The surface this nanobody covers on a Salisediminibacterium glutaredoxin is a helix face and a neighbouring strand edge, with nearby loops. It mixes hydrophobic side chains with acidic ones and exposed backbone.

Target sequence: MISEPITVYISKGCPYCEKVIAHLEEHDATFQVKNVSEDDDAFKEWKSINPMGTPLTVKGDRQVLGFSAEKLDALI

Starting nanobody: QVQLQESGGGLVQAGGSLRLSCAVSGITDIIPKMYWYRQAPGKQRELVAIIRLTKPPEYADSAKGRFTISRDNTKNTVYLQMDNLKPEDTAVYYCNARINGRDYWGQGTQVTVSS

Folding the sequences together gives this model.
Amino acid sequence: MISEPITVYISKGCPYCEKVIAHLEEHDATFQVKNVSEDDDAFKEWKSINPMGTPLTVKGDRQVLGFSAEKLDALI
Amino acid sequence: QVQLQESGGGLVQAGGSLRLSCAVSGITDIIPKMYWYRQAPGKQRELVAIIRLTKPPEYADSAKGRFTISRDNTKNTVYLQMDNLKPEDTAVYYCNARINGRDYWGQGTQVTVSS
């Protein structure tokens, strides 16, 4: 069974980005990380999805802005 | 195309040190979890160390206290510092990552420890 990949969009100086990453790692989730401050392609992707802020965690059509353990757990 | 390439292997006398590197190309994403494995002649490939972004590294019992895994903050380059090397550390060392559901392996770098 192949599940949709989880992507976490982060930025420079993002206070909750490490918290999201730590939460995903604690739950042994598979994910990738894109830094919108340092990667122009990541910036364009993030802007097209939800430029309201970072961290933005995306799985298929679902997204979680900021940190919410409950909402993040629903993606895992 | 994503590619992993190890370097830094060689011949060293027992008690010596080597630093291995694993460079990732073909992707700009930050890879959260990367591994070092090794395979000695006639033996199965075994896990040596795991590095993550926020959790502490993990080590096989045979590596604890002698080997240190680390990563470059600005690159997807991972290192394995191997100190106090022993003949039983002789093996081909591989780096590995799972990216978008696929396993990627380097071609390996030979480490030979003479007594």

Numbering runs sequentially along each chain, and every replacement is in the nanobody. All structures here are computer models, and the effects on binding are predicted from them, not measured. Each candidate is built on the current lead, initially the starting nanobody, and compared with it.

## Candidate 1

In CDR1, T28 hydrogen-bonds to target D39, I30 pairs backbones with target V33, and P32 rests against target F31 and Q32. Are T28N, I30T and P32M a predicted gain, loss or wash?

Prediction: A large loss. No reliable pose emerges, so new contacts cannot be read. Losing both proline's rigidity and isoleucine's hydrophobic surface may unsettle the strand pairing.

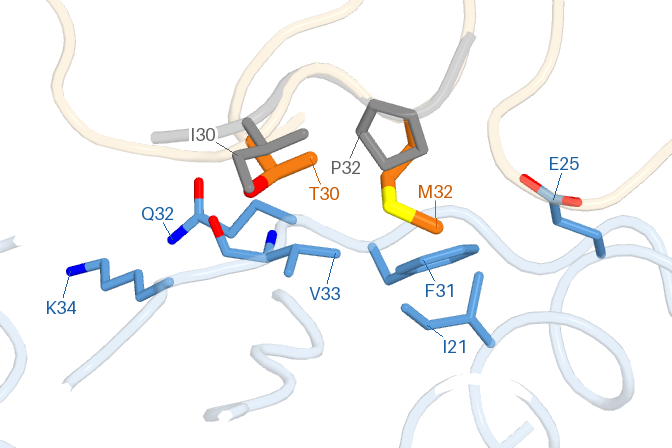
P32M and I30T overlaid on the lead's pose, with old side chains gray, new ones orange, and target residues, including F31, Q32 and V33, blue. Throughout, dashed lines are the polar contacts of just the one model drawn; only those that persist from model to model count as bonds in the text.

## Candidate 2

In CDR2, R52 grazes target E25 and D28, T54 lies against target I21 and A22, and both T54 and K55 hydrogen-bond to target E25. Is the R52G, T54S, K55R variant expected to bind more strongly?

Prediction: No, much more weakly, and its placement is uncertain. Glycine may loosen the loop, while serine offers the helix less packing surface.

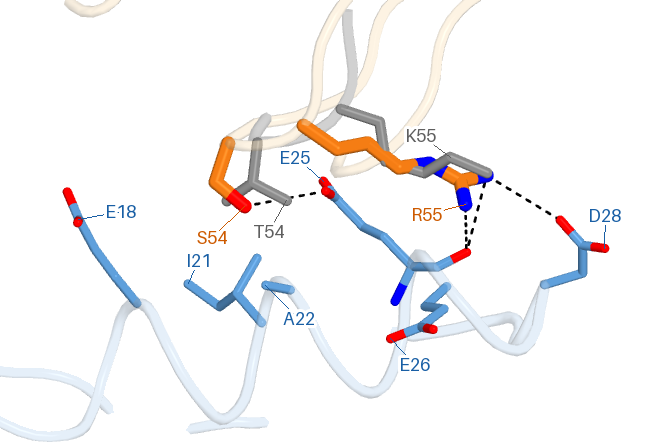
T54S and K55R beside target I21, A22 and E25.

## Candidate 3

D29 in CDR1 touches target K34 but sits near the like-charged target D39; L53 in CDR2 contacts target I21. Should the D29E, L53F variant bind better or worse than the current lead in the model?

Prediction: Worse, with no dependable pose. Glutamate keeps the negative charge, and a rigid ring may fit poorly beside the helix.

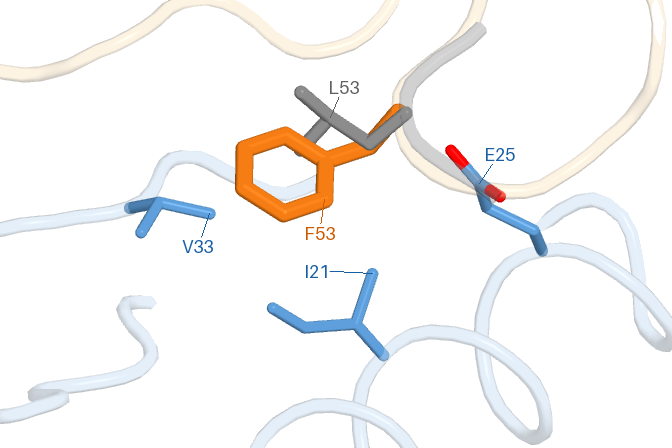
L53F with target I21, E25 and V33.

## Candidate 4

D29 and I30 lie along the target strand, against its K34 and V33. Does modelled binding get worse or better with D29G and I30V?

Prediction: Much worse, most likely. The complex is unresolved, but a more flexible backbone and a shorter side chain could both weaken the pairing.

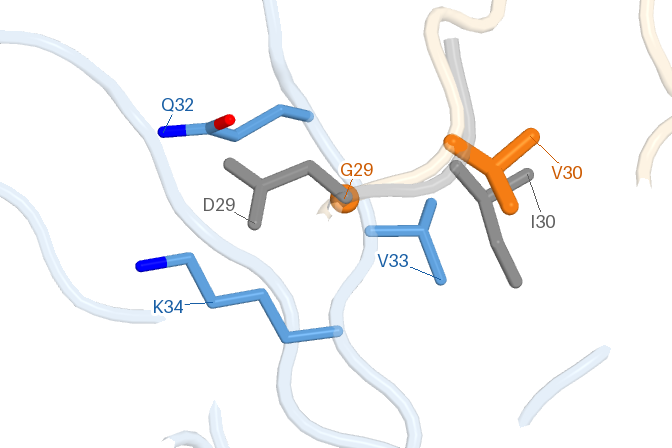
I30V and D29G along target Q32, V33 and K34.

## Candidate 5

I30, L53 and K55 lean on target V33, I21 and E25, respectively. What is the forecast for I30V, L53R and K55V: gain, loss or wash?

Prediction: A large loss, without a trustworthy pose. Plausibly the chemistry is mismatched, with charge arriving at a hydrophobic spot and leaving an acidic one.

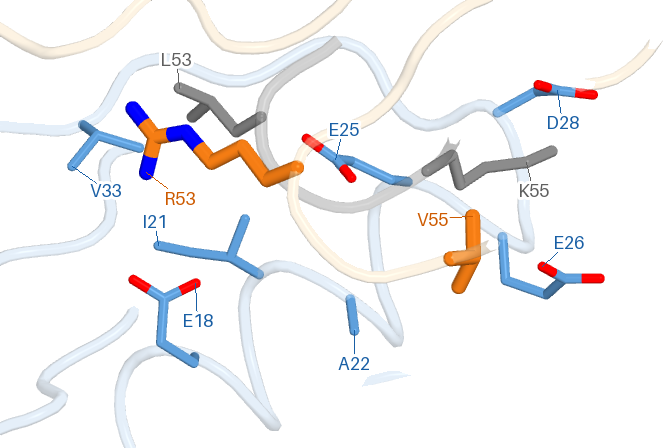
L53R and K55V near target I21, E25 and V33.

## Candidate 6

I30 contacts target V33, while T54 touches target I21 and A22 and hydrogen-bonds to target E25. Do I30F and T54L make a stronger predicted binder?

Prediction: No, a far weaker one that cannot be placed reliably. Both new side chains are hydrophobic, so the difficulty may be their shape.

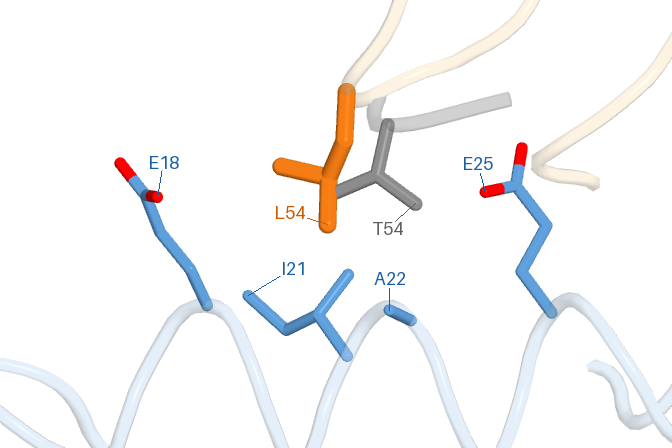
T54L facing target E18, I21, A22 and E25.

## Candidate 7

L53 and T54 both sit against target I21. Would someone ordering the L53I, T54N variant expect better or worse binding than the current lead's?

Prediction: Far worse, and the docking is doubtful. Isoleucine branches closer to the backbone, and asparagine's polar amide may suit this hydrophobic patch poorly.

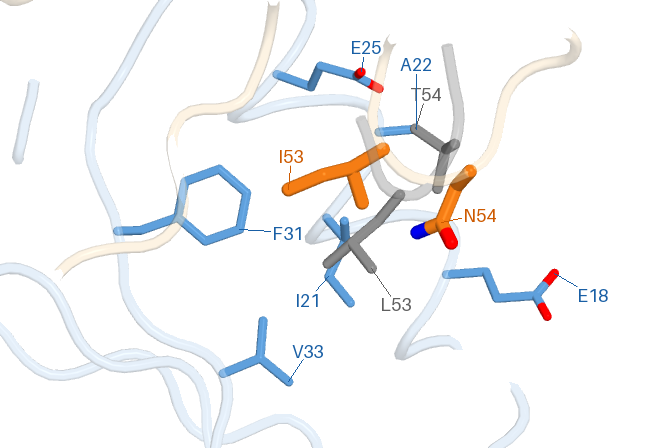
T54N and L53I near target I21, A22 and E25.

## Candidate 8

I30 rests on target V33 and K55 on target E25, while N100 in CDR3 brushes target Q32. Does computed binding fall or rise with I30R, K55R and N100D?

Prediction: Most likely it falls sharply. No convincing pose results; a charged arginine against the target's valine is one possible cause.

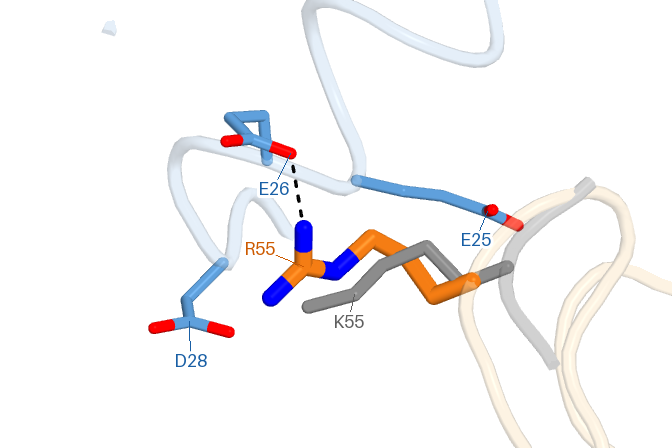
K55R beside target E25, E26 and D28.

## Candidate 9

D29 contacts target K34, R52 skims target E25 and D28, and L53 covers target I21. Do D29Y, R52K and L53G add up to a modelled gain, loss or wash?

Prediction: A heavy loss, with no settled interface. Glycine leaves nothing to cover the target's isoleucine, which may contribute.

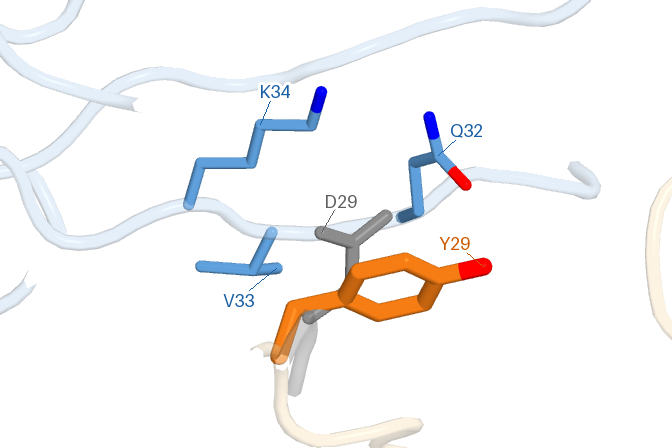
D29Y overlaid on the lead's pose, with target Q32, V33 and K34.

## Candidate 10

D29 touches target K34, and K55 contacts target E25, which R52 only just reaches. Is the D29L, R52H, K55R variant predicted to be a stronger binder?

Prediction: No, weaker, and its pose is uncertain. K55R has appeared only in losing candidates, but always with other replacements, so the cause remains open.

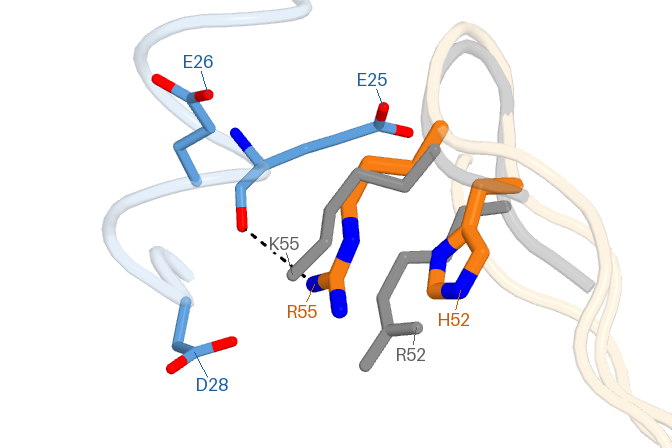
K55R and R52H near target E25, E26 and D28.

## Candidate 11

D29, I30 and L53 meet target K34, V33 and I21, respectively. With D29L, I30L and L53E, is expected binding better or worse than the current lead's?

Prediction: Much worse, with no credible placement. Glutamate would sit beside a hydrophobic patch and near target E25, probably an unfavorable setting on both counts.

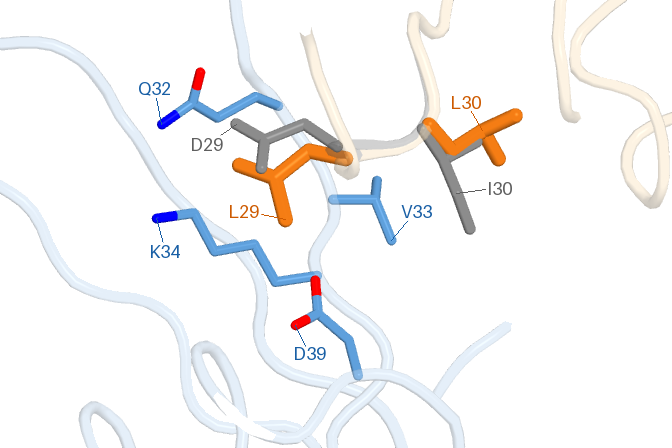
D29L and I30L overlaid on the lead's pose, near target V33, K34 and D39.

## Candidate 12

D29 and I30 contact target K34 and V33, and K55 lies against target E25. Which way does predicted binding move with D29F, I30L and K55Y?

Prediction: Down, most likely. The geometry is unclear, though tyrosine gives up a positive charge that may suit the acidic end of the helix.

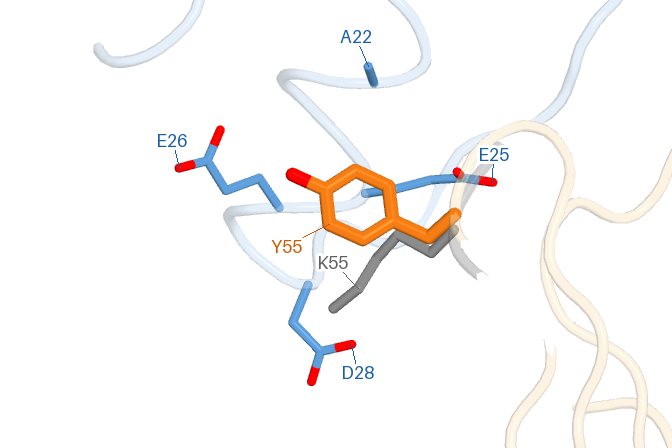
K55Y with target A22, E25, E26 and D28.

## Candidate 13

P32 sits against target F31 and Q32; R52 lightly touches target E25 and D28, as N100 does target Q32. A quick check on P32A, R52K and N100L: computed gain, loss or wash?

Prediction: A loss, lacking a reliable pose. Proline had the firmest contact of these residues, making its removal a reasonable but unproven suspect.

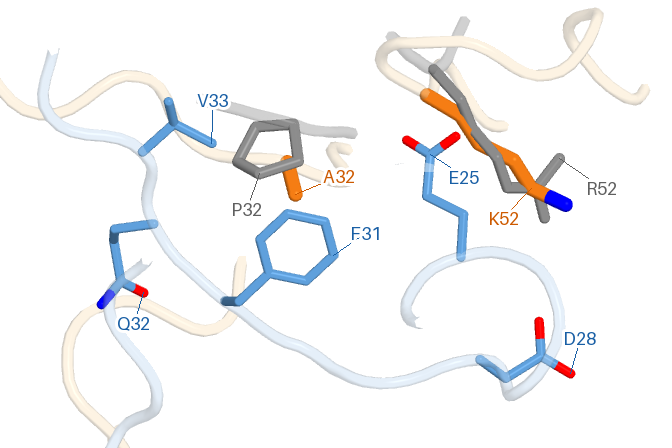
P32A and R52K with target E25, D28, F31 and Q32.

## Candidate 14

D29 leans on target K34, and T54 on target I21 and A22. Should D29V and T54R give stronger modelled binding?

Prediction: No, far weaker, with the binding mode undetermined. Despite nearby acids, arginine may be too large or polar for the spot threonine occupies.

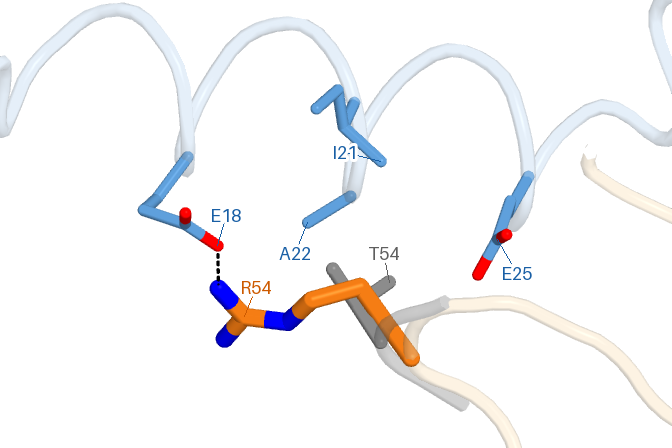
T54R facing target E18, I21, A22 and E25.

## Candidate 15

T28 hydrogen-bonds to target D39, while I30 and L53 contact target V33 and I21. Is the T28I, I30S, L53I variant expected to bind better or worse than the current lead?

Prediction: Far worse, so the starting nanobody remains the lead. There is no firm pose to inspect, but serine probably sacrifices hydrophobic contact with the strand.

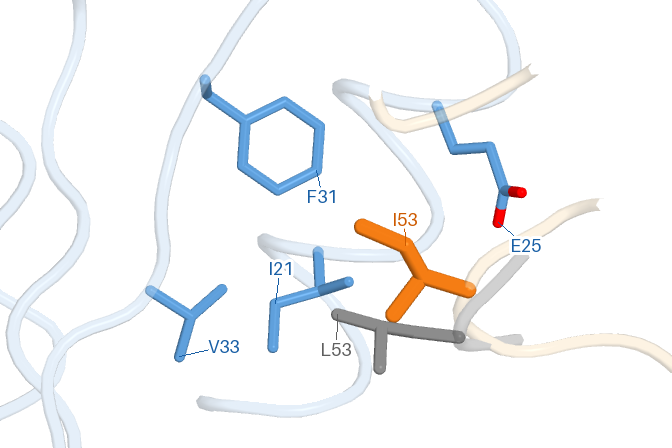
L53I among target I21, E25, F31 and V33.

## Candidate 16

L53 touches target I21 and hydrogen-bonds through its backbone to target E25; G101 in CDR3 has no lasting contact. Does predicted binding get worse or better with L53M and G101N?

Prediction: Much better, most likely, and both replacements carry forward. M53 keeps leucine's contacts and also reaches target V33, bridging helix and strand. N101 hydrogen-bonds to the backbone of target S3 and E4 and rests on target P5.

Elsewhere, binder D29, R98 and N100 gain packing against target Q32, T30 and P5, respectively, and D29 no longer sits close to target D39. Methionine's flexible reach and asparagine's new anchor could both help, but neither is tested alone.

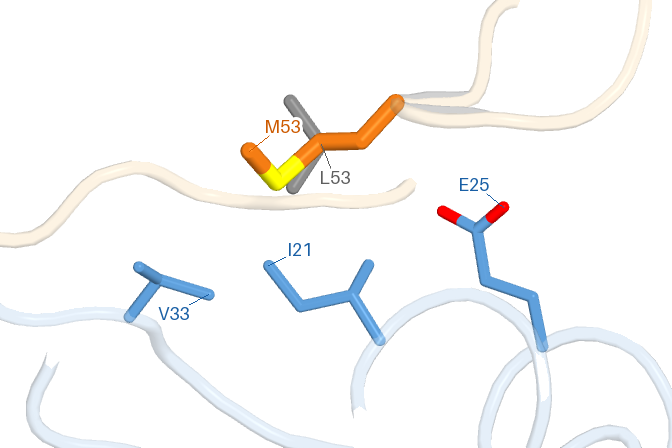
L53M with target I21, E25 and V33.

## Candidate 17

P32 contacts target F31 and Q32, T54 contacts target I21, A22 and E25, and I99 in CDR3 grazes target Q32. Are P32A, T54L and I99T a predicted gain, loss or wash?

Prediction: A large loss, with no secure pose, so the lead stands. P32A and T54L each appeared in earlier losses; a looser CDR1 or an awkwardly branched leucine could be responsible.

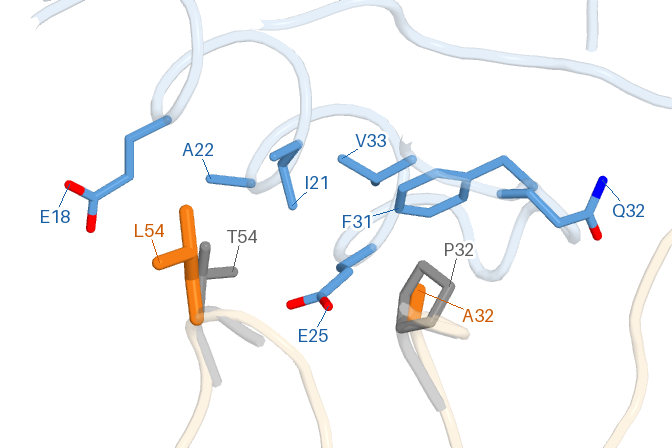
T54L and P32A overlaid on the lead's pose, near target I21, A22, F31 and Q32.

## Candidate 18

K33 in CDR1 only brushes target D28. R52 now rests against target E25, while T54 hydrogen-bonds to that residue and touches target I21 and A22. Is the K33R, R52H, T54M variant a stronger predicted binder?

Prediction: Yes, stronger, and it becomes the current lead. R33 lies against target D28 and hydrogen-bonds to the backbone of target D28 and A29. M54 gives up threonine's side-chain hydrogen bond but keeps the backbone one and extends its packing to target E18. H52 scarcely reaches target E25, and target Q32 loses its contact with binder P32 and its hydrogen bond with binder N100.

Arginine's hydrogen-bond donors suit exposed carbonyls, and unbranched methionine may follow the helix where leucine cannot. These gains seem to outweigh the losses, though the credit cannot be divided.

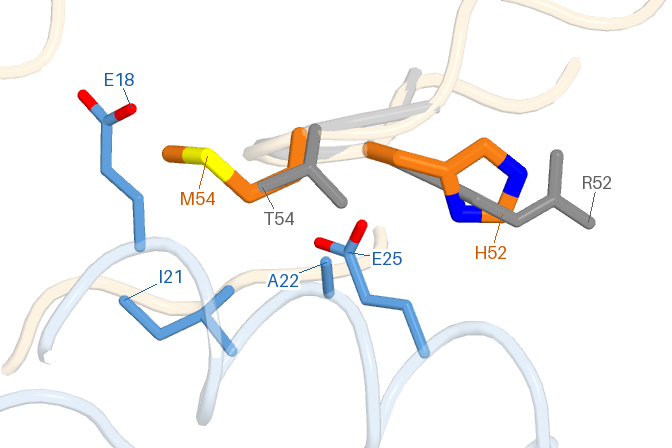
T54M and R52H beside target E18, I21, A22 and E25.

## Candidate 19

T28 hydrogen-bonds to target D39. In CDR3, R98 contacts target T30, and D103 has no consistent partner. Should the T28K, R98T, D103N variant bind better or worse than the current lead in the model?

Prediction: Better, and all three replacements are kept. K28 loses the hydrogen bond and only skims target D39 and D41. T98 still touches target T30, N103 makes no steady contact, and N100 regains its hydrogen bond to target Q32. These contacts explain little; added positive charge near the target's aspartates or a subtle CDR3 adjustment may contribute.

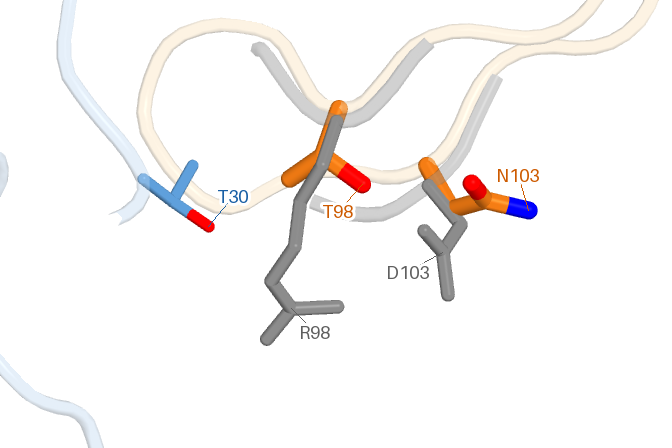
R98T and D103N with target T30.

## What the predictions favor

The best design is candidate 19, carrying T28K, K33R, R52H, L53M, T54M, R98T, G101N and D103N. Its interface is modelled with confidence, and its predicted binding is far better than the starting nanobody's.

Final sequence: QVQLQESGGGLVQAGGSLRLSCAVSGIKDIIPRMYWYRQAPGKQRELVAIIHMMKPPEYADSAKGRFTISRDNTKNTVYLQMDNLKPEDTAVYYCNATINNRNYWGQGTQVTVSS

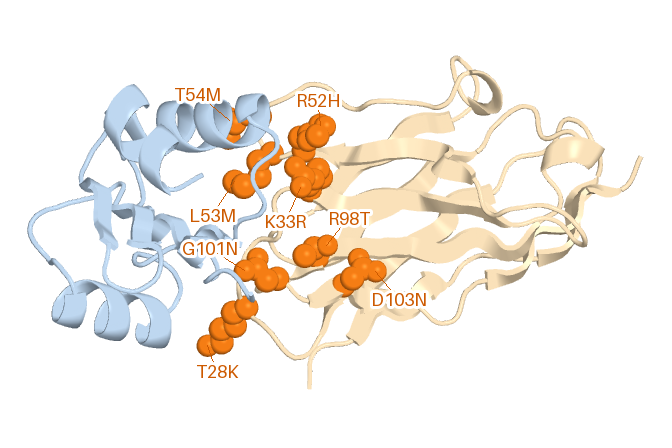
The final complex, with the target pale blue, the binder pale orange, and side chains that differ from the start as orange spheres.

The predictions favor flexible hydrophobic side chains in CDR2: M53 spanning target I21 and V33, and M54 covering target E18, I21 and A22. The backbone at binder positions 53 to 55 hydrogen-bonds to target E25, with K55 alongside it. In CDR1 they favor keeping D29 against target Q32 and K34, I30 paired with target V33, and P32 against target F31.

Around this core, they favor hydrogen-bonding side chains. In the final model R33 engages target A29 and T30, N100 engages target Q32, and N101 reaches the backbone of target S3 and E4, with both asparagines resting on target P5.

Because replacements always came in groups, the cautions are inferences. The predictions argue against disturbing binder D29, I30, P32 or K55, against glycine, charged, aromatic or beta-branched residues at position 53, and against serine, asparagine, arginine or leucine at position 54. On this helix, shape and flexibility appear to matter alongside hydrophobicity.